Substitutions in a minibinder against the flagellar rod protein FlgC

The surface that the binder covered on FlgC, a rod protein of the bacterial flagellar basal body, was almost entirely helical. Segments from near both ends of the chain contributed leucines, methionines and alanines, interspersed with small polar residues and several arginines. All the structures and binding effects described here were predicted by computation, and none was measured at the bench.

The target sequence: MKISEIVDIGVSGLLAQRARMAATASNLANAQTTRTPEGGPYRRRDPVFTTSAVGGPFADRLSRAVRKVEVARVALDPRPALTRFDPGHPDADDQGHVALPRVNTVEELSNMMSASRAYQANLLILRKAREMARAALGIGS

The starting binder, 68 residues long: MTEEEGRAVLRAILDLLRRLERLAGLLADSFERDEFGPSDADDREEDAVDRQYEESMAFFAREAEAAR

Here is the predicted structure of the unmutated complex.
């Protein structure tokens, strides 16, 4: 595998995990947001990932078997909002119920930690690619 | 999780993202220009990222436990 392909894997991974962290930050910031400009409560964001071949259409068979991760889109959670009986709330309906985002803080923090671990792993990939480039050029620390 | 704790978590996420993105940019620029020589400034930034990663993970773990 060429150094450029290793870098492509690492950079695409960093971008994917950055997207996960940003979605988690939005979900946490809006975990109690009962009204949005679009109407109704905040909808949880979930990045959807895909893979693509490294090395483009002219790569050999081995290089094309290696996959990088990309963010395909950011999906909104389709599940219905949670409801809570709170008739004093300004966003309560005629029945006294408030629609709440379906966001679980513990799950979002776990997702953040998972994304952070993956981000660090991709940095290690890039550091290894730099070591390989230094060795190929005869440069040491 | 309190409002103060929620803001601290969000700040920690943003600070980590900014520093990691900066380092990723430096590494990518080196590969684009084929410039791989040693640099004390780059080494210091990588060490700072490693320290911040560990601190952030410990902080997130404490916040996740407190939120249970």
């Amino acid at each position: 595998m060429k150094i450029s392909e290793i870098v492509d894997i690492g950079v695409s991974g960093l971008l994917a995990q950055r997207a996960r962290m940003a979605a988690t930050a939005s979900n946490l910031a809006n975990a109690q947001t009962t009204r949005t400009p679009e109407g109704g409560p905040y909808r949880r964001r979930d990045p959807v990932f895909t893979t693509s071949a490294v090395g483009g259409p002219f790569a050999d068979r081995l290089s094309r078997a290696v996959r990088k991760v990309e963010v395909a889109r950011v999906a909104l959670d389709p599940r219905p909002a949670l409801t809570r009986f709170d008739p004093g709330h300004p966003d309560a309906d005629d029945q006294g119920h408030v629609a709440l985002p379906r966001v679980n803080t513990v799950e979002e923090l776990s997702n953040m930690m998972s994304a952070s671990r993956a981000y660090q792993a991709n940095l290690l990939i890039l550091r290894k690619a730099r070591e390989m480039a230094r060795a190929a050029l005869g440069i040491g620390s | 999780m309190t409002e103060e704790e929620g803001r601290a978590v969000l700040r920690a996420i943003l600070d980590l993202l900014r520093r990691l993105e900066r380092l990723a940019g430096l590494l990518a620029d080196s590969f684009e220009r084929d410039e791989f020589g040693p640099s004390d400034a780059d080494d210091r930034e990588e060490d700072a990222v490693d320290r911040q990663y560990e601190e952030s993970m410990a902080f997130f773990a404490r916040e996740a436990e407190a939120a249970r």

The binder laid two helices on this surface. The first ran from V9, beside target L109, to F31, beside target A129 and R130. F36 in the connecting loop rested on target A133 and L137, and the second helix returned past target R127 and M113 toward V106. Each mutant was compared with its parent, the best design up to that point.

With G37Y, predicted binding weakened. The glycine sat in the binder's loop, just brushing target R134 and I139, and the mutant could not be placed on the target with confidence. Glycine allows backbone angles that are costly for tyrosine, so the loop may have been strained, but there was no reliable structure to show it. The starting design remained the parent.

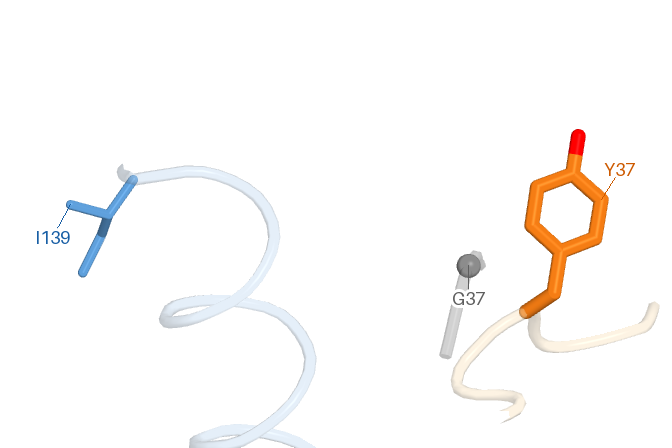
G37Y beside target I139, with the old side chain in gray, the new one in orange and the target residue in blue. Each close-up shows one of several predicted models, with close polar atoms joined by dashes; the discussion ignores those that don't recur across predictions.

The predicted effect of A64L on binding was strongly favorable. Near the end of the second helix, alanine had reached only target L109, whereas leucine lay against both V106 and L109. Binder F60 also met target L109, although M1 and I13 left target T105 and A25, respectively. The longer side chain probably buried a hydrophobic patch that a methyl group could not cover. This mutant became the parent.

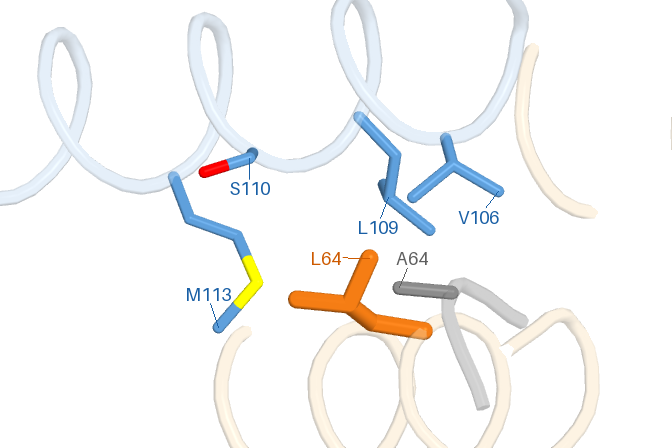
A64L with target V106, L109, S110 and M113.

The L20F variant was predicted to bind the target far better. In the middle of the first helix, leucine had touched target Y119 and L123. The ring kept both and extended to M21, S116 and Q120, while neighboring binder E21 gained a hydrogen bond to target Y119. Phenylalanine seems to have filled a broad space between the target's helices more completely, and it was carried forward with L64.

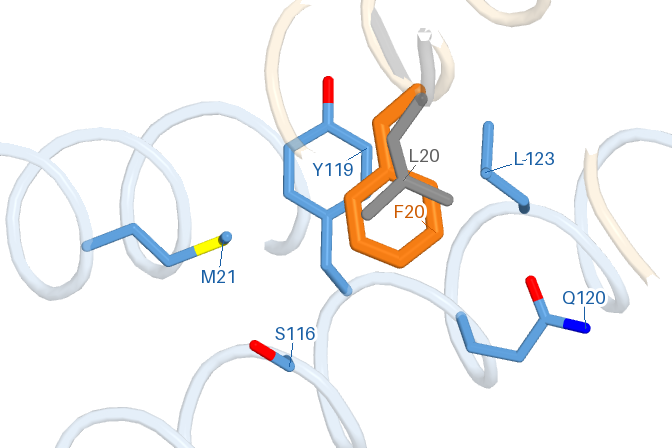
L20F among target M21, S116, Y119, Q120 and L123.

Modelled binding under D42I was essentially preserved. Early in the second helix, aspartate had only grazed target R130, and isoleucine settled against it. That arginine gained hydrogen bonds from binder S30 and the G37 backbone but lost its salt bridge to binder E46. The gains and losses may have cancelled, and the parent was kept.

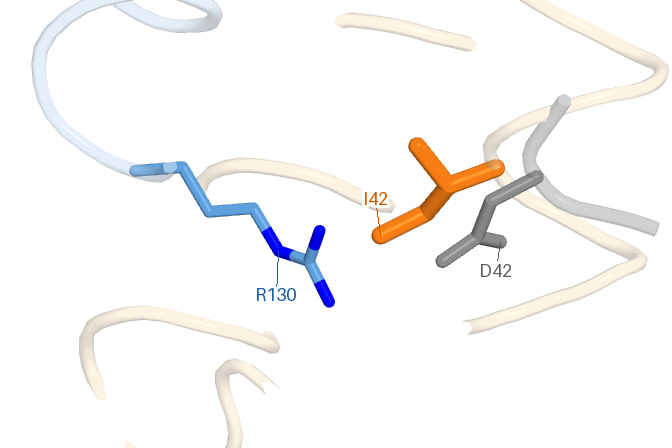
D42I next to target R130.

As for L27I, the mutant was expected to bind much like the parent. Leucine on the first helix had lain across target L126, R127 and R130, and isoleucine held on to L126 and R127. An equally hydrophobic isomer was apparently adequate without reaching R130, but it offered no advantage and L27 stayed.

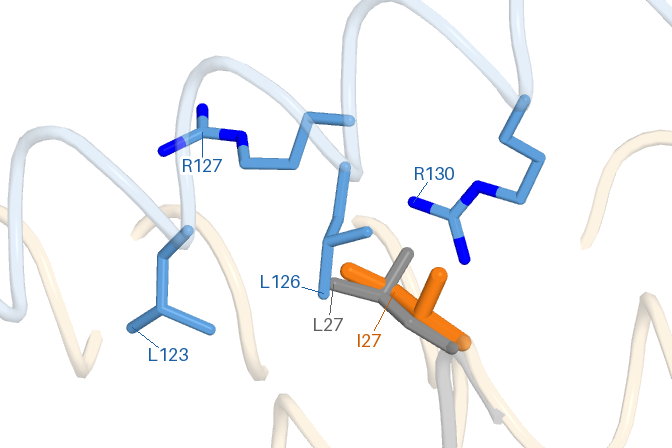
L27I facing target L123, L126, R127 and R130.

With I13M, P38H and D50H together, computed binding weakened. Methionine on the first helix added target A25, L28 and L109 to the existing M112 contact, and loop residue 38 exchanged packing against target I139 for a hydrogen bond to R134. On the second helix, H50 kept the hydrogen bond to target Q120 but lost the salt bridge to R127. Losing that charge pair may have contributed, though the substitutions could not be judged separately. None was kept.

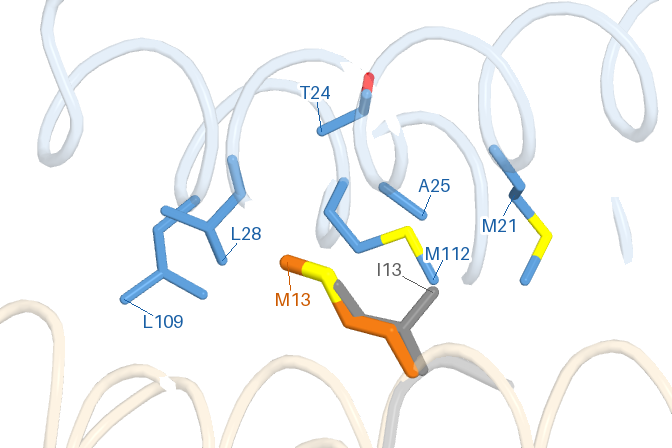
I13M with target M21, T24, A25, L28, L109 and M112.

The predicted effect of L64M was roughly neutral. Methionine covered target V106, L109 and M113, as leucine had in this parent, and also reached S110. Either long hydrophobic side chain seemed able to cover the patch, with methionine's extra reach perhaps offset by its flexibility. The parent retained leucine.

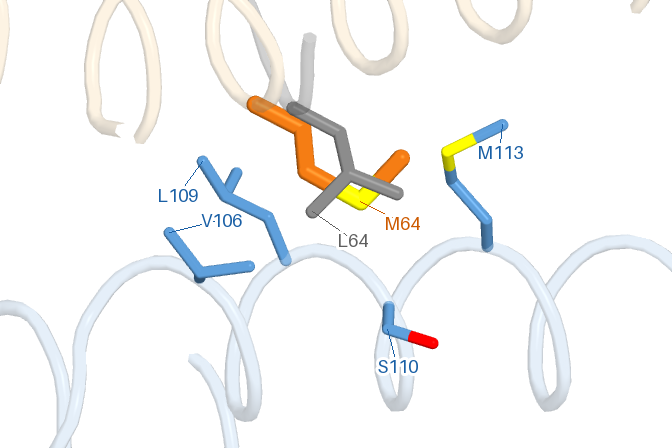
L64M against target V106, L109, S110 and M113.

The variant combining L10A, I13G and Y53L was predicted to bind better. On the first helix, A10 still met target A25 and A29, while G13 only skimmed M21 and M112, the latter isoleucine's former partner. On the second, L53 kept target S116 and Q120 but gave up R117. Binder E3, V9 and L14 gained contacts with target Q32, L28 and A25, respectively, although hydrogen bonds to target Y119 and Q120 disappeared. Smaller side chains may have let the first helix settle closer, but no single substitution could be credited. All three passed into the new parent.

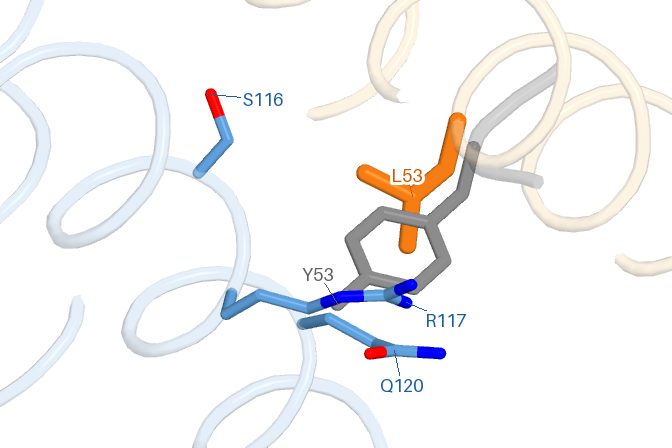
Y53L near target S116, R117 and Q120.

Predicted binding under G13L, F20E and E54Q was severely impaired. In the parent, G13 had sat lightly by target M21 and M112, F20 had spanned M21, S116, Y119 and L123, and E54 had formed a salt bridge with target R117. The mutant gave no trustworthy model of the complex. A carboxylate in the ring's largely nonpolar site was a plausible cause, but added bulk at 13 or lost charge at 54 could also have mattered. The set was dropped.

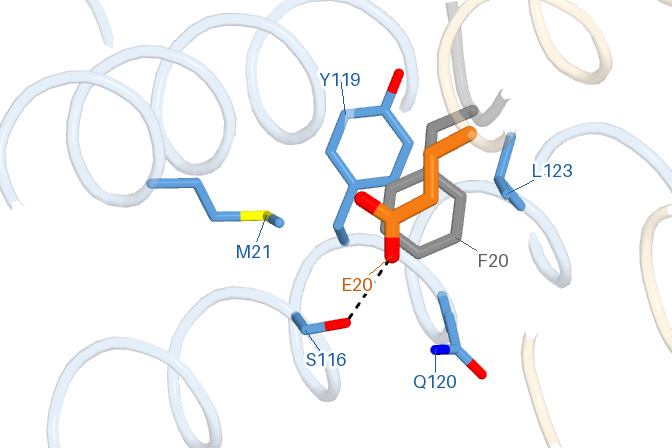
F20E with target M21, S116, Y119, Q120 and L123.

In the case of L16H, the binder was expected to hold the target far more loosely. Leucine on the first helix had leaned on target M21, whereas histidine lay against S116 and hydrogen-bonded to it. Binder A10 and L17 also lost target A25 and Y119, respectively, while other contacts formed. The new bond probably did not repay the cost of burying a polar ring and leaving the methionine. L16 was retained.

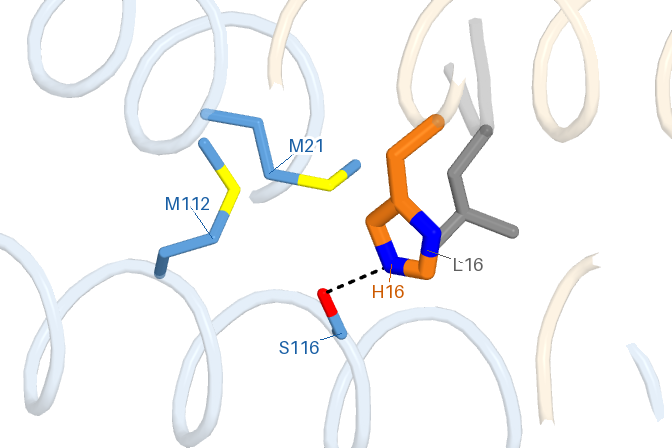
L16H beside target M21, M112 and S116.

With L23Y, P38H and D50G, modelled binding weakened sharply. Tyrosine on the first helix kept leucine's contact with target L123 and added packing and a hydrogen bond to R127, while H38 rested on target R134, which proline had scarcely reached. G50 lost the salt bridge to target R127 and made no lasting contact. Glycine may also have destabilized the second helix, though its share of the decline was unresolved. The parent stood.

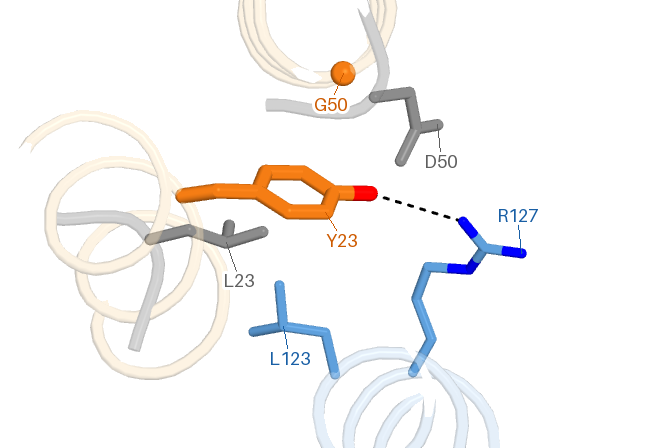
L23Y and D50G with target L123 and R127.

The computed effect of L64A, a return to the starting residue, was strongly unfavorable. Alanine kept target L109 but lost V106, and binder V9 came away from target L28 and L109. This mirrored A64L in a different background, supporting the idea that this end of the second helix needed hydrophobic bulk. Leucine stayed.

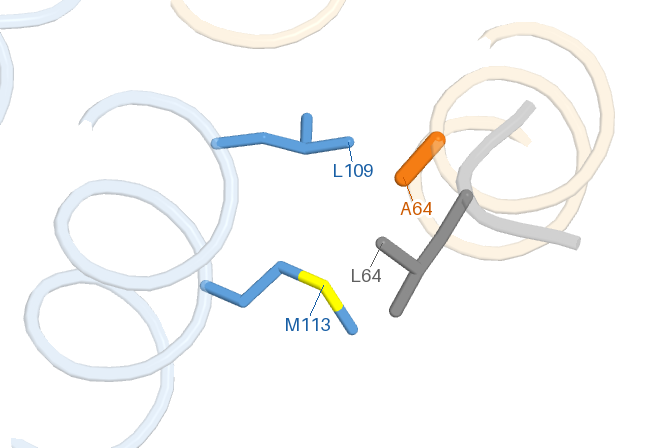
L64A with target L109 and M113, the old binder laid onto the new pose.

The variant carrying L16T, S30D and A67Y was predicted to bind worse. T16 still touched target M21. Marginal contacts at the other sites firmed up, with D30 on the first helix forming a salt bridge to target R130 and Y67 on the second lying against V106. However, binder L64 lost V106. The tyrosine may have displaced it, or threonine may have covered M21 less well than leucine, and this combination could not distinguish the two. It was not carried forward.

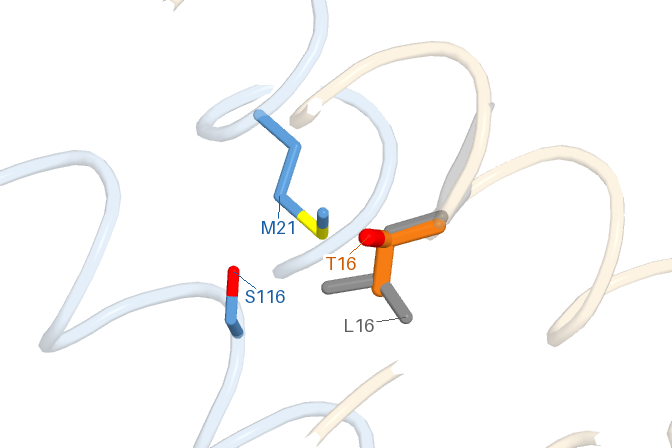
L16T near target M21 and S116.

Computed binding under A61V was greatly impaired. Alanine on the second helix had just reached target M113, and valine made fuller contact. Farther away the interface rearranged, with binder L16 leaving target M21 and M57 gaining target Q120, among other changes. The branched side chain may have wedged the binder out of position, and valine also suits helices less well than alanine. The parent kept A61.

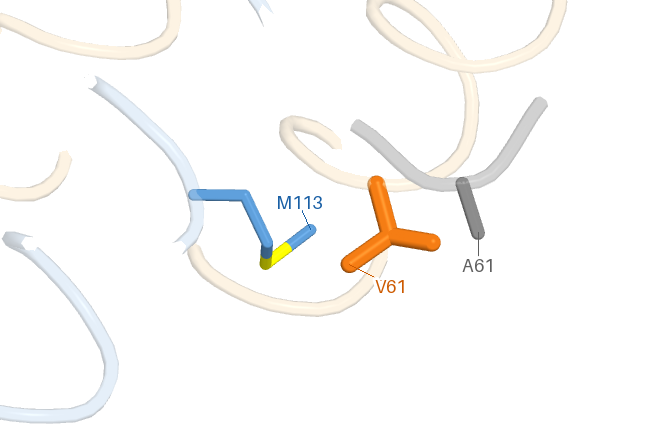
A61V beside target M113, with the old binder superimposed on the new pose.

As for V9A, predicted binding was about that of the parent. Valine, early in the first helix, had rested on target L28 and L109, and alanine barely reached them. A few contacts elsewhere also lapsed, including binder E3 with target Q32. Valine's packing apparently contributed little in this background, and the parent was unchanged.

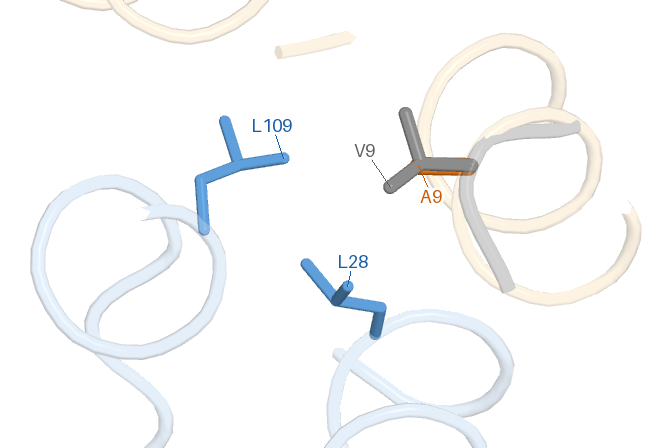
V9A facing target L28 and L109.

With F36Y, modelled binding held steady. The loop's aromatic ring still lay on target A133, R134 and L137, the backbone hydrogen bond to R134 survived, and tyrosine also reached R130. Binder D50 lost its salt bridge to target R127. The site seemed to accommodate the hydroxyl without net benefit, so F36 remained.

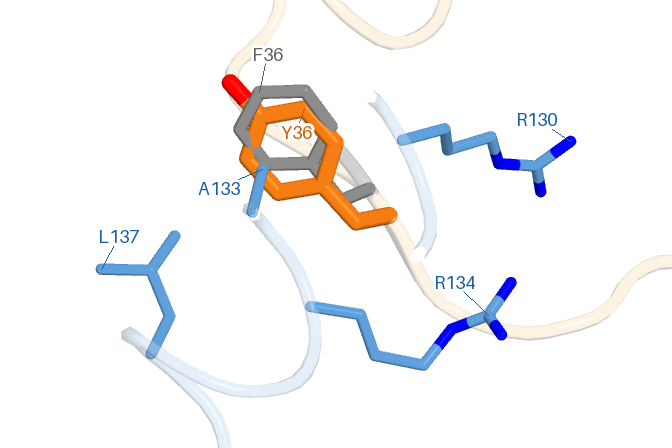
F36Y among target R130, A133, R134 and L137.

The predicted effect of F60L was strongly unfavorable. Leucine on the second helix kept phenylalanine's partners, target M112 and M113, and even added L109, so the local contacts did not explain the drop. Elsewhere, binder L17, F36 and E46 lost packing against target Y119, A133 and R127, respectively. The broad ring may have helped seat the whole binder, and it was retained.

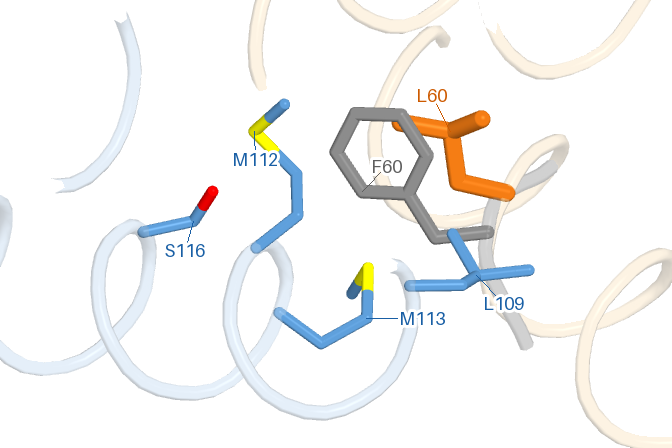
F60L with target L109, M112, M113 and S116.

The L27D variant was expected to bind far worse. Aspartate formed a salt bridge with target R130 but gave up leucine's packing against L126, R127 and R130. Since isoleucine had been tolerated here, the position probably needed nonpolar surface against the target's leucine and the aliphatic stems of its arginines, which a charge pair could not replace. The substitution was not kept.

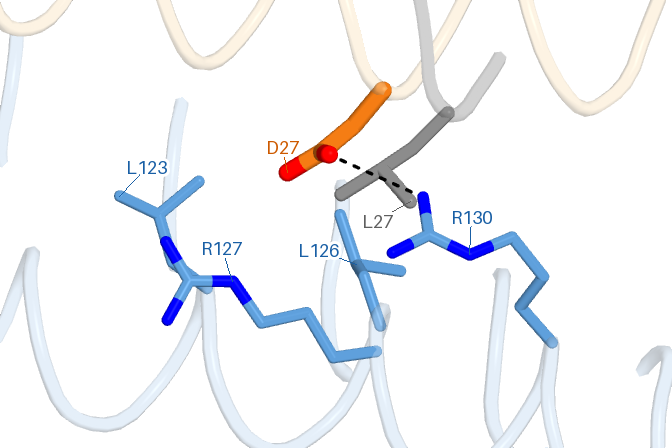
L27D facing target L123, L126, R127 and R130.

The best design in the series carried L10A, I13G, L20F, Y53L and A64L. Its interface was modelled with confidence, and it was predicted to bind far better than the starting binder.

Its sequence: MTEEEGRAVARAGLDLLRRFERLAGLLADSFERDEFGPSDADDREEDAVDRQLEESMAFFARELEAAR

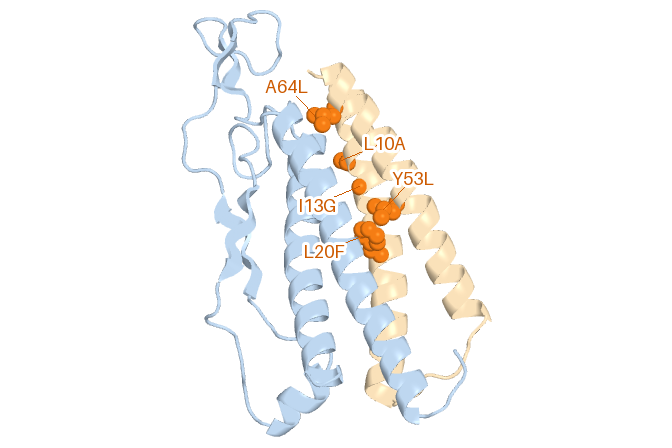
The whole final complex, with the target in pale blue, the binder in pale orange and the side chains that differ from the start as orange spheres.

Overall, the predictions favored hydrophobic side chains closely matched in size to their sites on FlgC. The clearest gains came from phenylalanine at binder position 20, spanning target M21, S116, Y119 and L123, and leucine at 64, covering target V106 and L109, where methionine served about as well. They also favored leucine at 16 against target M21, leucine or isoleucine at 27 against target L126 and R127, and phenylalanine at 60 against target M112 and M113. Either phenylalanine or tyrosine suited loop position 36, and positions 9 and 42 tolerated the changes tried. Small residues at 10 and 13 with leucine at 53 were favored as a set.

Around this core, binder E21, D42, E46, D50 and E54 paired with the target's arginines R18, R117, R127 and R130, although individual salt bridges could be lost with little net change. The predictions argued against histidine at binder position 16, aspartate at 27, tyrosine in place of the loop glycine at 37, valine in place of alanine at 61, and shrinking 60 to leucine or 64 to alanine. Where a single substitution traded its own hydrophobic packing for a hydrogen bond or salt bridge, predicted binding fell steeply.